A phenylalanine, its flat, greasy ring carried on a helix, is the most distinctive residue in the part of the target considered here. That target is an addiction module antidote protein of the HigA family, and the binder is a nanobody.

Target sequence: MLVPPGEVLLEEFLRPMAISQYRLAQAIDVPESRINAIVKGQRAITADTDLRLCRFFGLSEGFWLRMQTSHDLKLTKQALASVLPAIKPLQQI

Starting nanobody: EVQLVESGGGLVQAGGSLRLSCVASGIDVGSYVYAWYRQPPGNERDWVATILRKMTAQADSVKGRFTVSRDNAKNTLYLQMNSLEPEDTATYYCWDVQNQIWGQGTLVTVSS

Structure prediction before any mutation:
């Protein structure tokens, strides 16, 4: 089961801790619209946002970036299921 | 990559207690965030509890009855379930939120 990083932020962090998107945005000094877009899956989590969230939640830097990258790779691999096998690996050495 | 194995499910009478275990093994164990979810028969998965480092939160429907904890030395997540009700009947899943890995699930049946 593949869960987008914005859904993880909402369902595993904000809701359990009773933190509103508004309160989070204020705490990490970003527009609320950024948090809302991330939660809705309309905006990817970038390095700027990762560092702010990690500082706020006490996580190691890159926590959200790694989750975003893993999600994007898994999703794109599904979309490219017929394309990737047609790409021949480099055969040298 | 991490693997999760749940255990401790079974049949229990209403009002009883049960403790579920979730053992994490492999590479990247020691995630900051784990969760328990449950899937009642014929329904979608529902959130039960989350543990972020040492901070815990539970769904309103289980608050005061269920407690999530972890033992980092054993890479094990626990769900202590007390005062069980027939509505708690479900397959219980642990989730490594950081690595996005689900366990296989363990069935809990609460009889009246």
């Amino acid at each position: 089961m593949l869960v987008p990083p914005g859904e993880v932020l909402l369902e595993e962090f904000l809701r359990p801790m009773a933190i509103s998107q508004y309160r989070l945005a204020q705490a990490i000094d970003v527009p609320e619209s950024r948090i809302n877009a991330i939660v809705k899956g309309q905006r990817a989590i970038t390095a700027d946002t990762d560092l702010r969230l990690c500082r706020f939640f006490g996580l190691s830097e890159g926590f959200w970036l790694r989750m975003q990258t893993s999600h994007d790779l898994k999703l794109t691999k599904q979309a490219l299921a017929s394309v990737l096998p047609a790409i021949k690996p480099l055969q040298q050495i | 990559e991490v693997q999760l194995v749940e255990s401790g499910g079974g049949l229990v009478q209403a009002g009883g207690s049960l403790r579920l275990s979730c053992v994490a093994s492999g590479i990247d164990v020691g995630s900051y965030v784990y969760a328990w979810y449950r899937q009642p028969p014929g329904n979608e998965r529902d959130w039960v509890a989350t543990i972020l480092r040492k901070m815990t939160a539970q769904a309103d429907s289980v608050k005061g009855r269920f407690t999530v904890s972890r033992d980092n030395a054993k890479n094990t997540l626990y769900l202590q379930m007390n005062s069980l009700e027939p509505e708690d009947t479900a397959t219980y899943y642990c989730w490594d939120v950081q690595n996005q890995i689900w366990g296989q699930g363990t069935l809990v049946t609460v009889s009246s």

Every structure and outcome below is a structural model's prediction, plausible but untested by experiment. Residues are numbered sequentially along each chain, not by an antibody scheme, and they belong to the nanobody unless marked as the target's. Each trial is compared with the current lead, the best design so far. At first that is the starting nanobody, which the model cannot place on the target with confidence.

## Trial 1: position 35

What does methionine in place of Ala35, in CDR1, do?

Result: The variant ranks worse and is dropped. Methionine offers more nonpolar surface than alanine, but neither design has a reliable pose, so contacts cannot explain the difference.

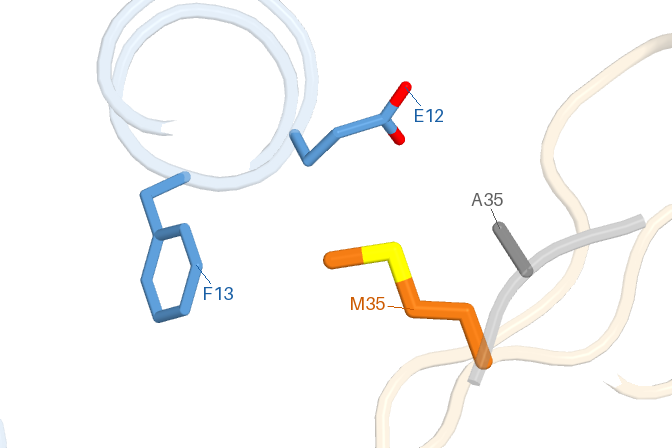
Methionine in place of Ala35, with target Glu12 and Phe13; close-ups show old side chains in gray, new ones in orange and target residues in blue. The close-ups each come from a single predicted structure, whose polar contacts are dashed; the description keeps to bonds found in a majority of the models.

## Trial 2: positions 98 and 100

How does CDR3 fare with methionine in place of Gln98 and histidine in place of Gln100?

Result: It scores below the current lead. Two polar amides give way to a greasy chain and a ring, and the binding position stays uncertain. Both glutamines remain.

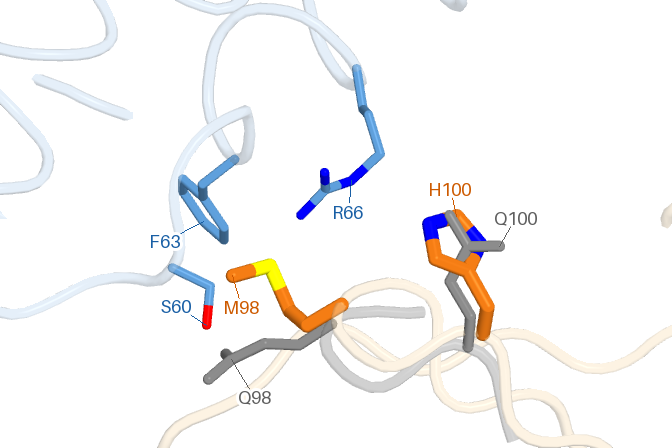
Methionine at 98 and histidine at 100, designs superposed, with target Ser60, Phe63 and Arg66.

## Trial 3: position 33

What about histidine in place of Val33, in CDR1?

Result: This substitution is expected to hurt, so valine stays. Histidine is larger and more polar, though without a dependable pose no lost contact can be identified.

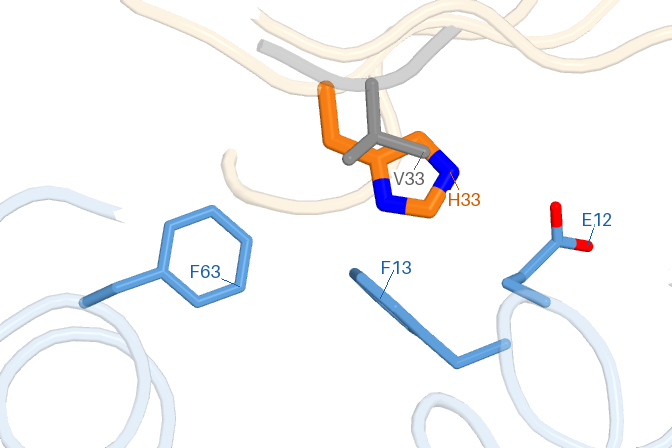
Histidine in place of Val33, with target Glu12, Phe13 and Phe63.

## Trial 4: positions 52 and 97

What follows from serine in place of Leu52 in CDR2 and aspartate in place of Val97 in CDR3?

Result: The pair ranks lower and is discarded. Both substitutions remove hydrophobic surface, and the nanobody still finds no convincing place on the target.

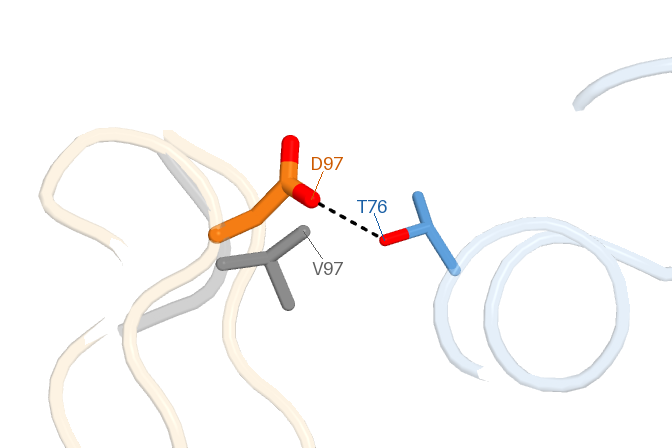
Aspartate in place of Val97, designs superposed, with target Thr76.

## Trial 5: positions 33 and 52

How do threonine in place of Val33 and lysine in place of Leu52 compare with the current lead?

Result: They rank worse, leaving the starting nanobody in front. Threonine adds a hydroxyl to a valine-like shape and lysine adds a charge, but the pose remains unresolved and reveals no cause.

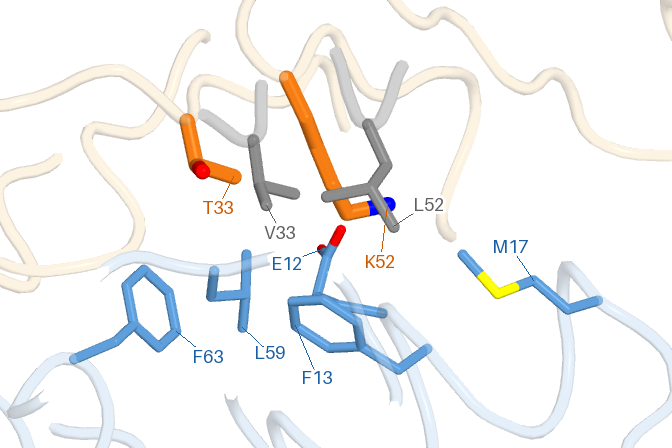
Threonine at 33 and lysine at 52, with target Glu12, Phe13, Met17, Leu59 and Phe63.

## Trial 6: position 32

What happens with proline in place of Tyr32, in CDR1?

Result: The design ranks better and becomes the current lead. A credible pose now appears, with Pro32 resting against target Leu59 and Phe63. Proline's compact, nonpolar ring suits such greasy partners, and its restricted backbone may hold the loop in a useful shape. As the only substitution here, it can take the credit.

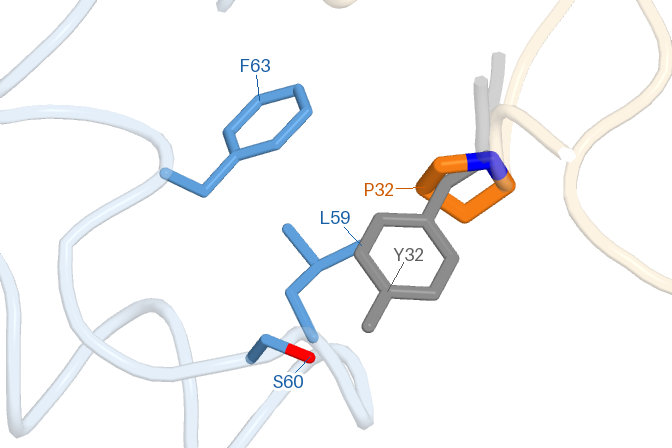
Proline in place of Tyr32, with target Leu59, Ser60 and Phe63.

## Trial 7: positions 32 and 98

What is the effect of valine in place of Pro32 and isoleucine in place of Gln98?

Result: The variant scores below the current lead and is set aside. Pro32 lies against target Leu59 and Phe63, and Gln98 against the same Phe63; with the substitutions, the pose becomes unreliable. Both newcomers are hydrophobic, which suggests that greasiness alone is not enough.

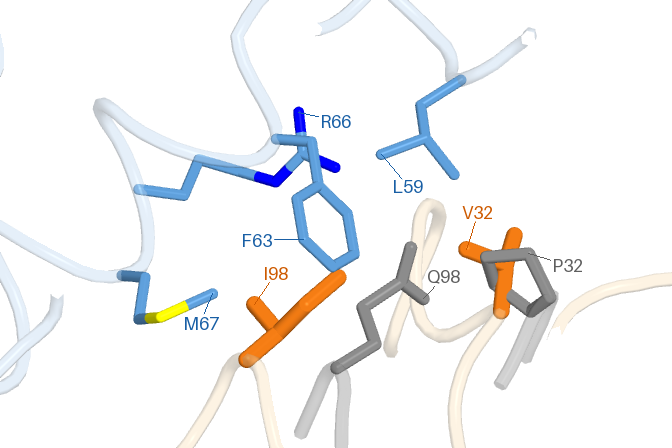
Valine at 32 and isoleucine at 98, with target Leu59, Phe63, Arg66 and Met67.

## Trial 8: positions 57 and 98

Where do tyrosine in place of Ala57, in CDR2, and phenylalanine in place of Gln98 leave the design?

Result: It ranks higher, and both substitutions carry forward. Where Ala57 touches target Pro16, Tyr57 meets target Met17. Phe98 keeps glutamine's contact with target Phe63 and extends to target Arg66 and Met67. Elsewhere, Trp95 gains a hydrogen bond to target Glu12. Aromatic rings sit well against methionine, arginine and other rings, so either substitution could account for the gain.

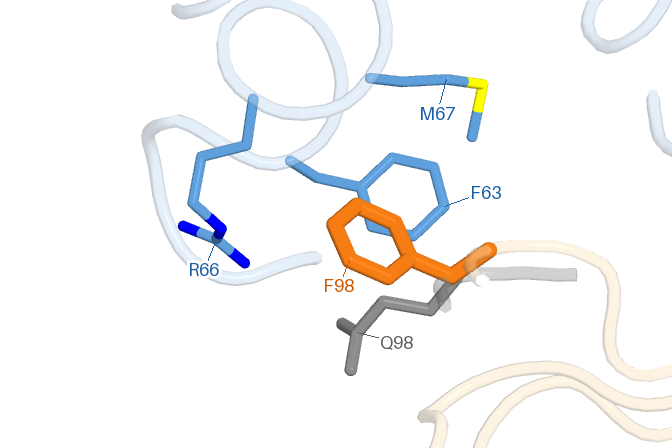
Phenylalanine in place of Gln98, with target Phe63, Arg66 and Met67.

## Trial 9: positions 57 and 97

What comes of isoleucine in place of Tyr57 and asparagine in place of Val97?

Result: The design ranks far worse, and neither is kept. In the current lead, Tyr57 leans on target Met17 and Val97 on target Glu12; the variant has no trustworthy pose. Losing the flat ring, making position 97 polar, or both may be responsible.

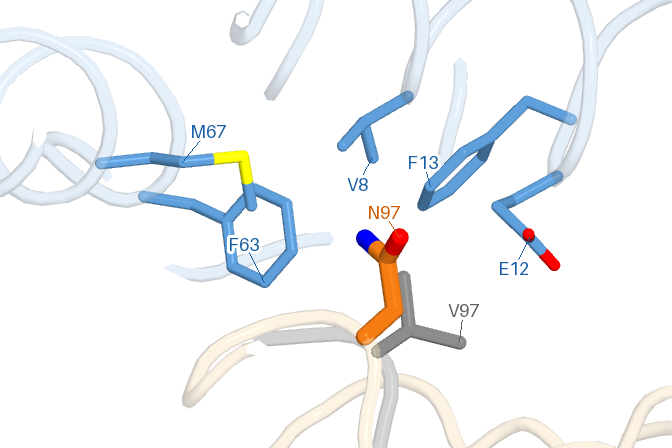
Asparagine in place of Val97, designs superposed, with target Val8, Glu12, Phe13, Phe63 and Met67.

## Trial 10: positions 53 and 55

How does CDR2 respond to tryptophan in place of Arg53 and isoleucine in place of Met55?

Result: The variant scores far below the current lead and is dropped. Arg53 forms a hydrogen bond with the backbone of target Gly58, while Met55 only grazes target Phe57. After the substitutions, the model cannot settle on a pose. Arginine's more definite contact makes its loss the likelier cause, though the two are not tested separately.

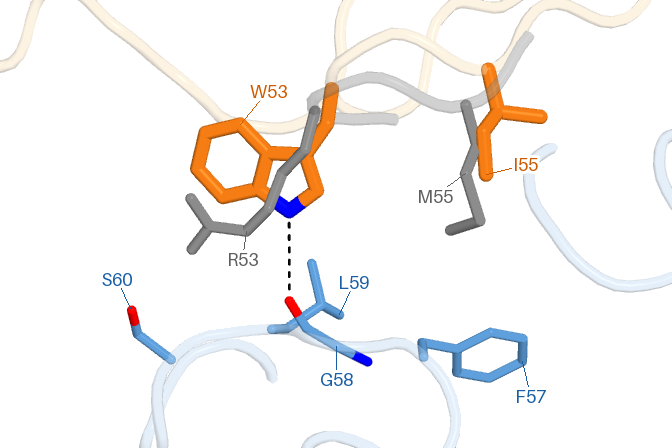
Tryptophan at 53 and isoleucine at 55, with target Phe57, Gly58, Leu59 and Ser60.

## Trial 11: positions 33 and 50

What do asparagine in place of Val33 and phenylalanine in place of Thr50, in CDR2, bring?

Result: Together they are expected to hurt greatly, so the current lead stands. Val33 nestles against target Phe13 and Phe63, and Thr50 brushes target Glu12 and Pro16. The variant loses its defined pose. An amide is probably a poor partner for those rings, and a bulky side chain at 50 may crowd the interface.

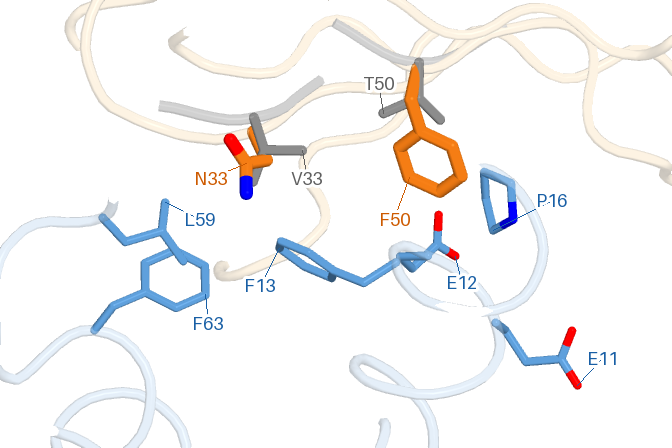
Asparagine at 33 and phenylalanine at 50, designs superposed, with target Glu12, Phe13, Pro16 and Phe63.

## Trial 12: positions 95 and 100

What happens to the design with aspartate in place of Trp95 and leucine in place of Gln100, both in CDR3?

Result: It ranks far lower and is discarded. Trp95 donates a hydrogen bond to target Glu12, and Gln100 both touches target Val3 and bonds to its backbone. No reliable pose survives the substitutions. Aspartate would likely repel the glutamate, and leucine's side chain cannot form hydrogen bonds.

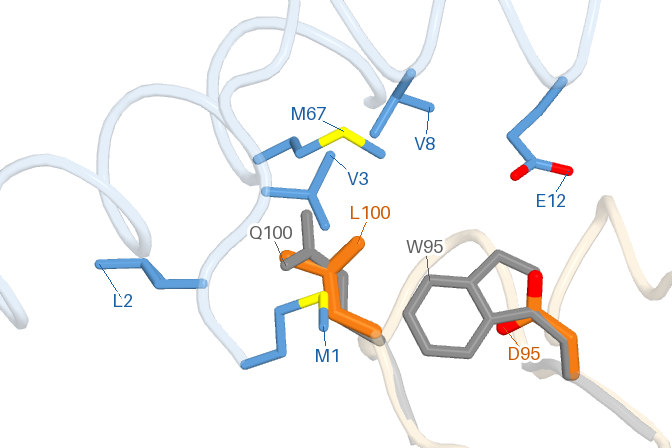
Aspartate at 95 and leucine at 100, designs superposed, with target Val3, Val8, Glu12 and Met67.

## Trial 13: positions 53 and 98

How do valine in place of Arg53 and tyrosine in place of Phe98 fare?

Result: They rank far worse and are not adopted. With the pose now uncertain, neither the bond to target Gly58 nor the ring's contacts with target Phe63, Arg66 and Met67 can be counted on. Tyrosine's hydroxyl may fit poorly, but the resemblance to trial 10 also points to the loss of Arg53.

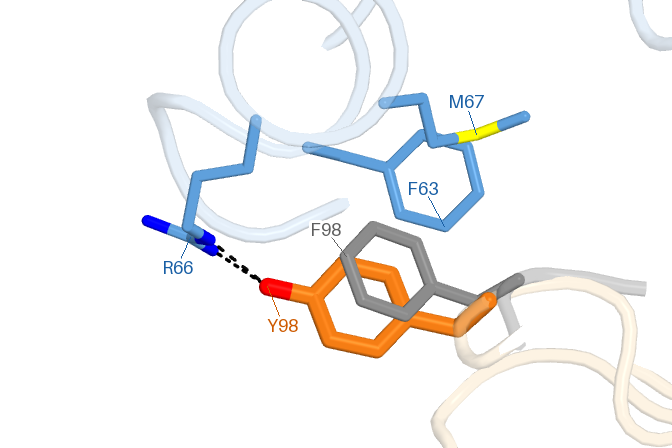
Tyrosine in place of Phe98, with target Phe63, Arg66 and Met67.

## Trial 14: positions 55 and 97

What follows from asparagine in place of Met55 and isoleucine in place of Val97?

Result: The pair scores above the current lead and replaces it. Asn55 gives up methionine's faint contact with target Phe57, while Ile97 lies against target Glu12 as valine does. Isoleucine's extra carbon may cover the glutamate's nonpolar stem more fully, and asparagine may be comfortable facing water, but the contacts do not establish a reason.

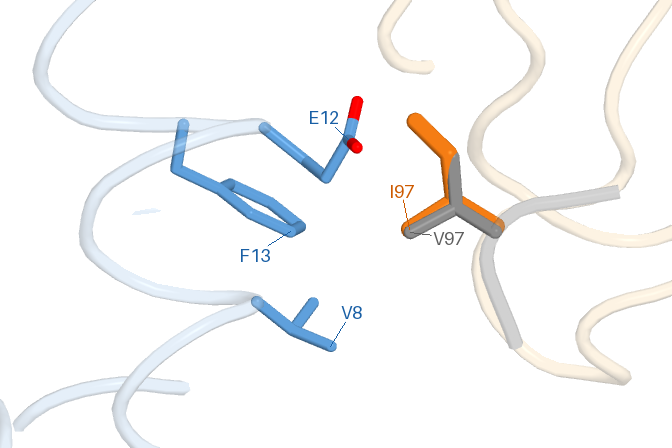
Isoleucine in place of Val97, with target Val8, Glu12 and Phe13.

## Trial 15: positions 32 and 98

What about serine in place of Pro32 and leucine in place of Phe98?

Result: This variant ranks lower and is dropped. Ser32 loses proline's contact with target Leu59 and only skims target Phe63. Leu98 retains all of phenylalanine's partners, and Arg53 comes to rest against target Gly58. The thinner packing at 32 is the visible loss, although leucine may also fit less closely than a ring.

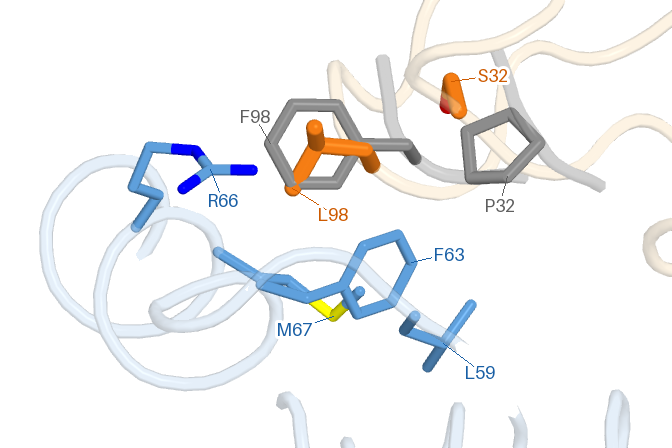
Serine at 32 and leucine at 98, with target Leu59, Phe63, Arg66 and Met67.

## Trial 16: positions 54 and 57

What do threonine in place of Lys54 and phenylalanine in place of Tyr57 do in CDR2?

Result: They are expected to help, and this design becomes the current lead. Neither lysine nor threonine at 54 touches the target consistently, and either ring at 57 meets target Met17. Shedding the hydroxyl may suit that nonpolar neighbor, but the unchanged contacts leave the gain unexplained.

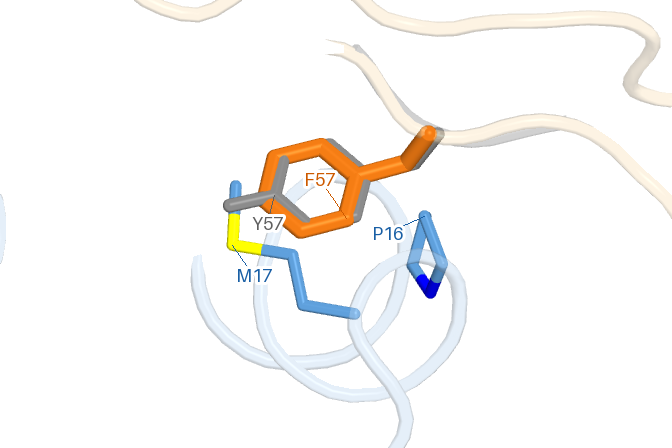
Phenylalanine in place of Tyr57, with target Pro16 and Met17.

## Trial 17: positions 32 and 57

What is the effect of serine in place of Pro32 and tyrosine in place of the nanobody's Phe57?

Result: The design scores far below the current lead and is not kept. Ser32 makes no lasting contact, although Tyr57 still meets target Met17. The interface also shifts: Val33 loses target Phe13, and Leu52 loses target Phe13 and Met17. New contacts, from Trp47 to target Met17, Trp95 to target Glu12 and Ile97 to target Phe13, apparently do not compensate. Since earlier leads tolerate Tyr57, the missing proline is the stronger suspect.

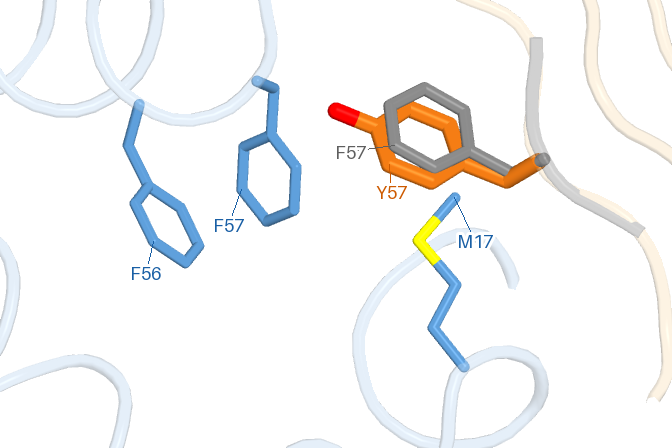
Tyrosine in place of the nanobody's Phe57, designs superposed, with target Met17, Phe56 and Phe57.

## What the target wants

The best design overall comes from trial 16 and carries Pro32, Thr54, Asn55, Phe57, Ile97 and Phe98. It ranks far better than the start, and its predicted interface is moderately confident.

Final nanobody: EVQLVESGGGLVQAGGSLRLSCVASGIDVGSPVYAWYRQPPGNERDWVATILRTNTFQADSVKGRFTVSRDNAKNTLYLQMNSLEPEDTATYYCWDIFNQIWGQGTLVTVSS

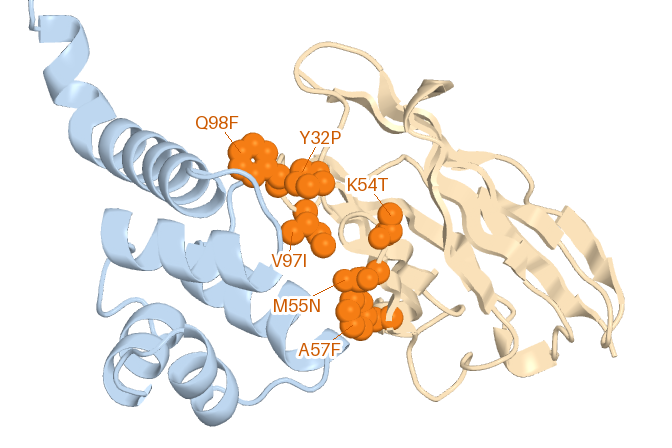
The whole final complex, with the target in pale blue, the nanobody in pale orange and side chains that differ from the start as orange spheres.

The predictions favor nonpolar side chains over the target's largely helical, hydrophobic patch. Proline at 32, against target Leu59 and Phe63, has the clearest support. Val33 covers target Phe13 and Phe63, while Leu52 spans target Phe13, Met17, Phe57 and Leu59. Phenylalanine is preferred at 57, beside target Met17, and at 98, against target Phe63, Arg66 and Met67. Ile97 rests on target Glu12, and framework Trp47 on target Pro16.

They also favor keeping the hydrogen-bonding side chains: Trp95 and framework Tyr37 for target Glu12, Arg53 for the backbone of target Gly58, and Gln100 for that of target Val3. Positions 54 and 55 make no steady contact and accept small polar residues.

The predictions disfavor replacing Pro32 or Arg53, putting polar residues at 33, 52 or 97, adding bulk at 35 or 50, and placing a negative charge beside target Glu12. Most of these warnings come from paired substitutions, so the blame attached to any single position remains an inference.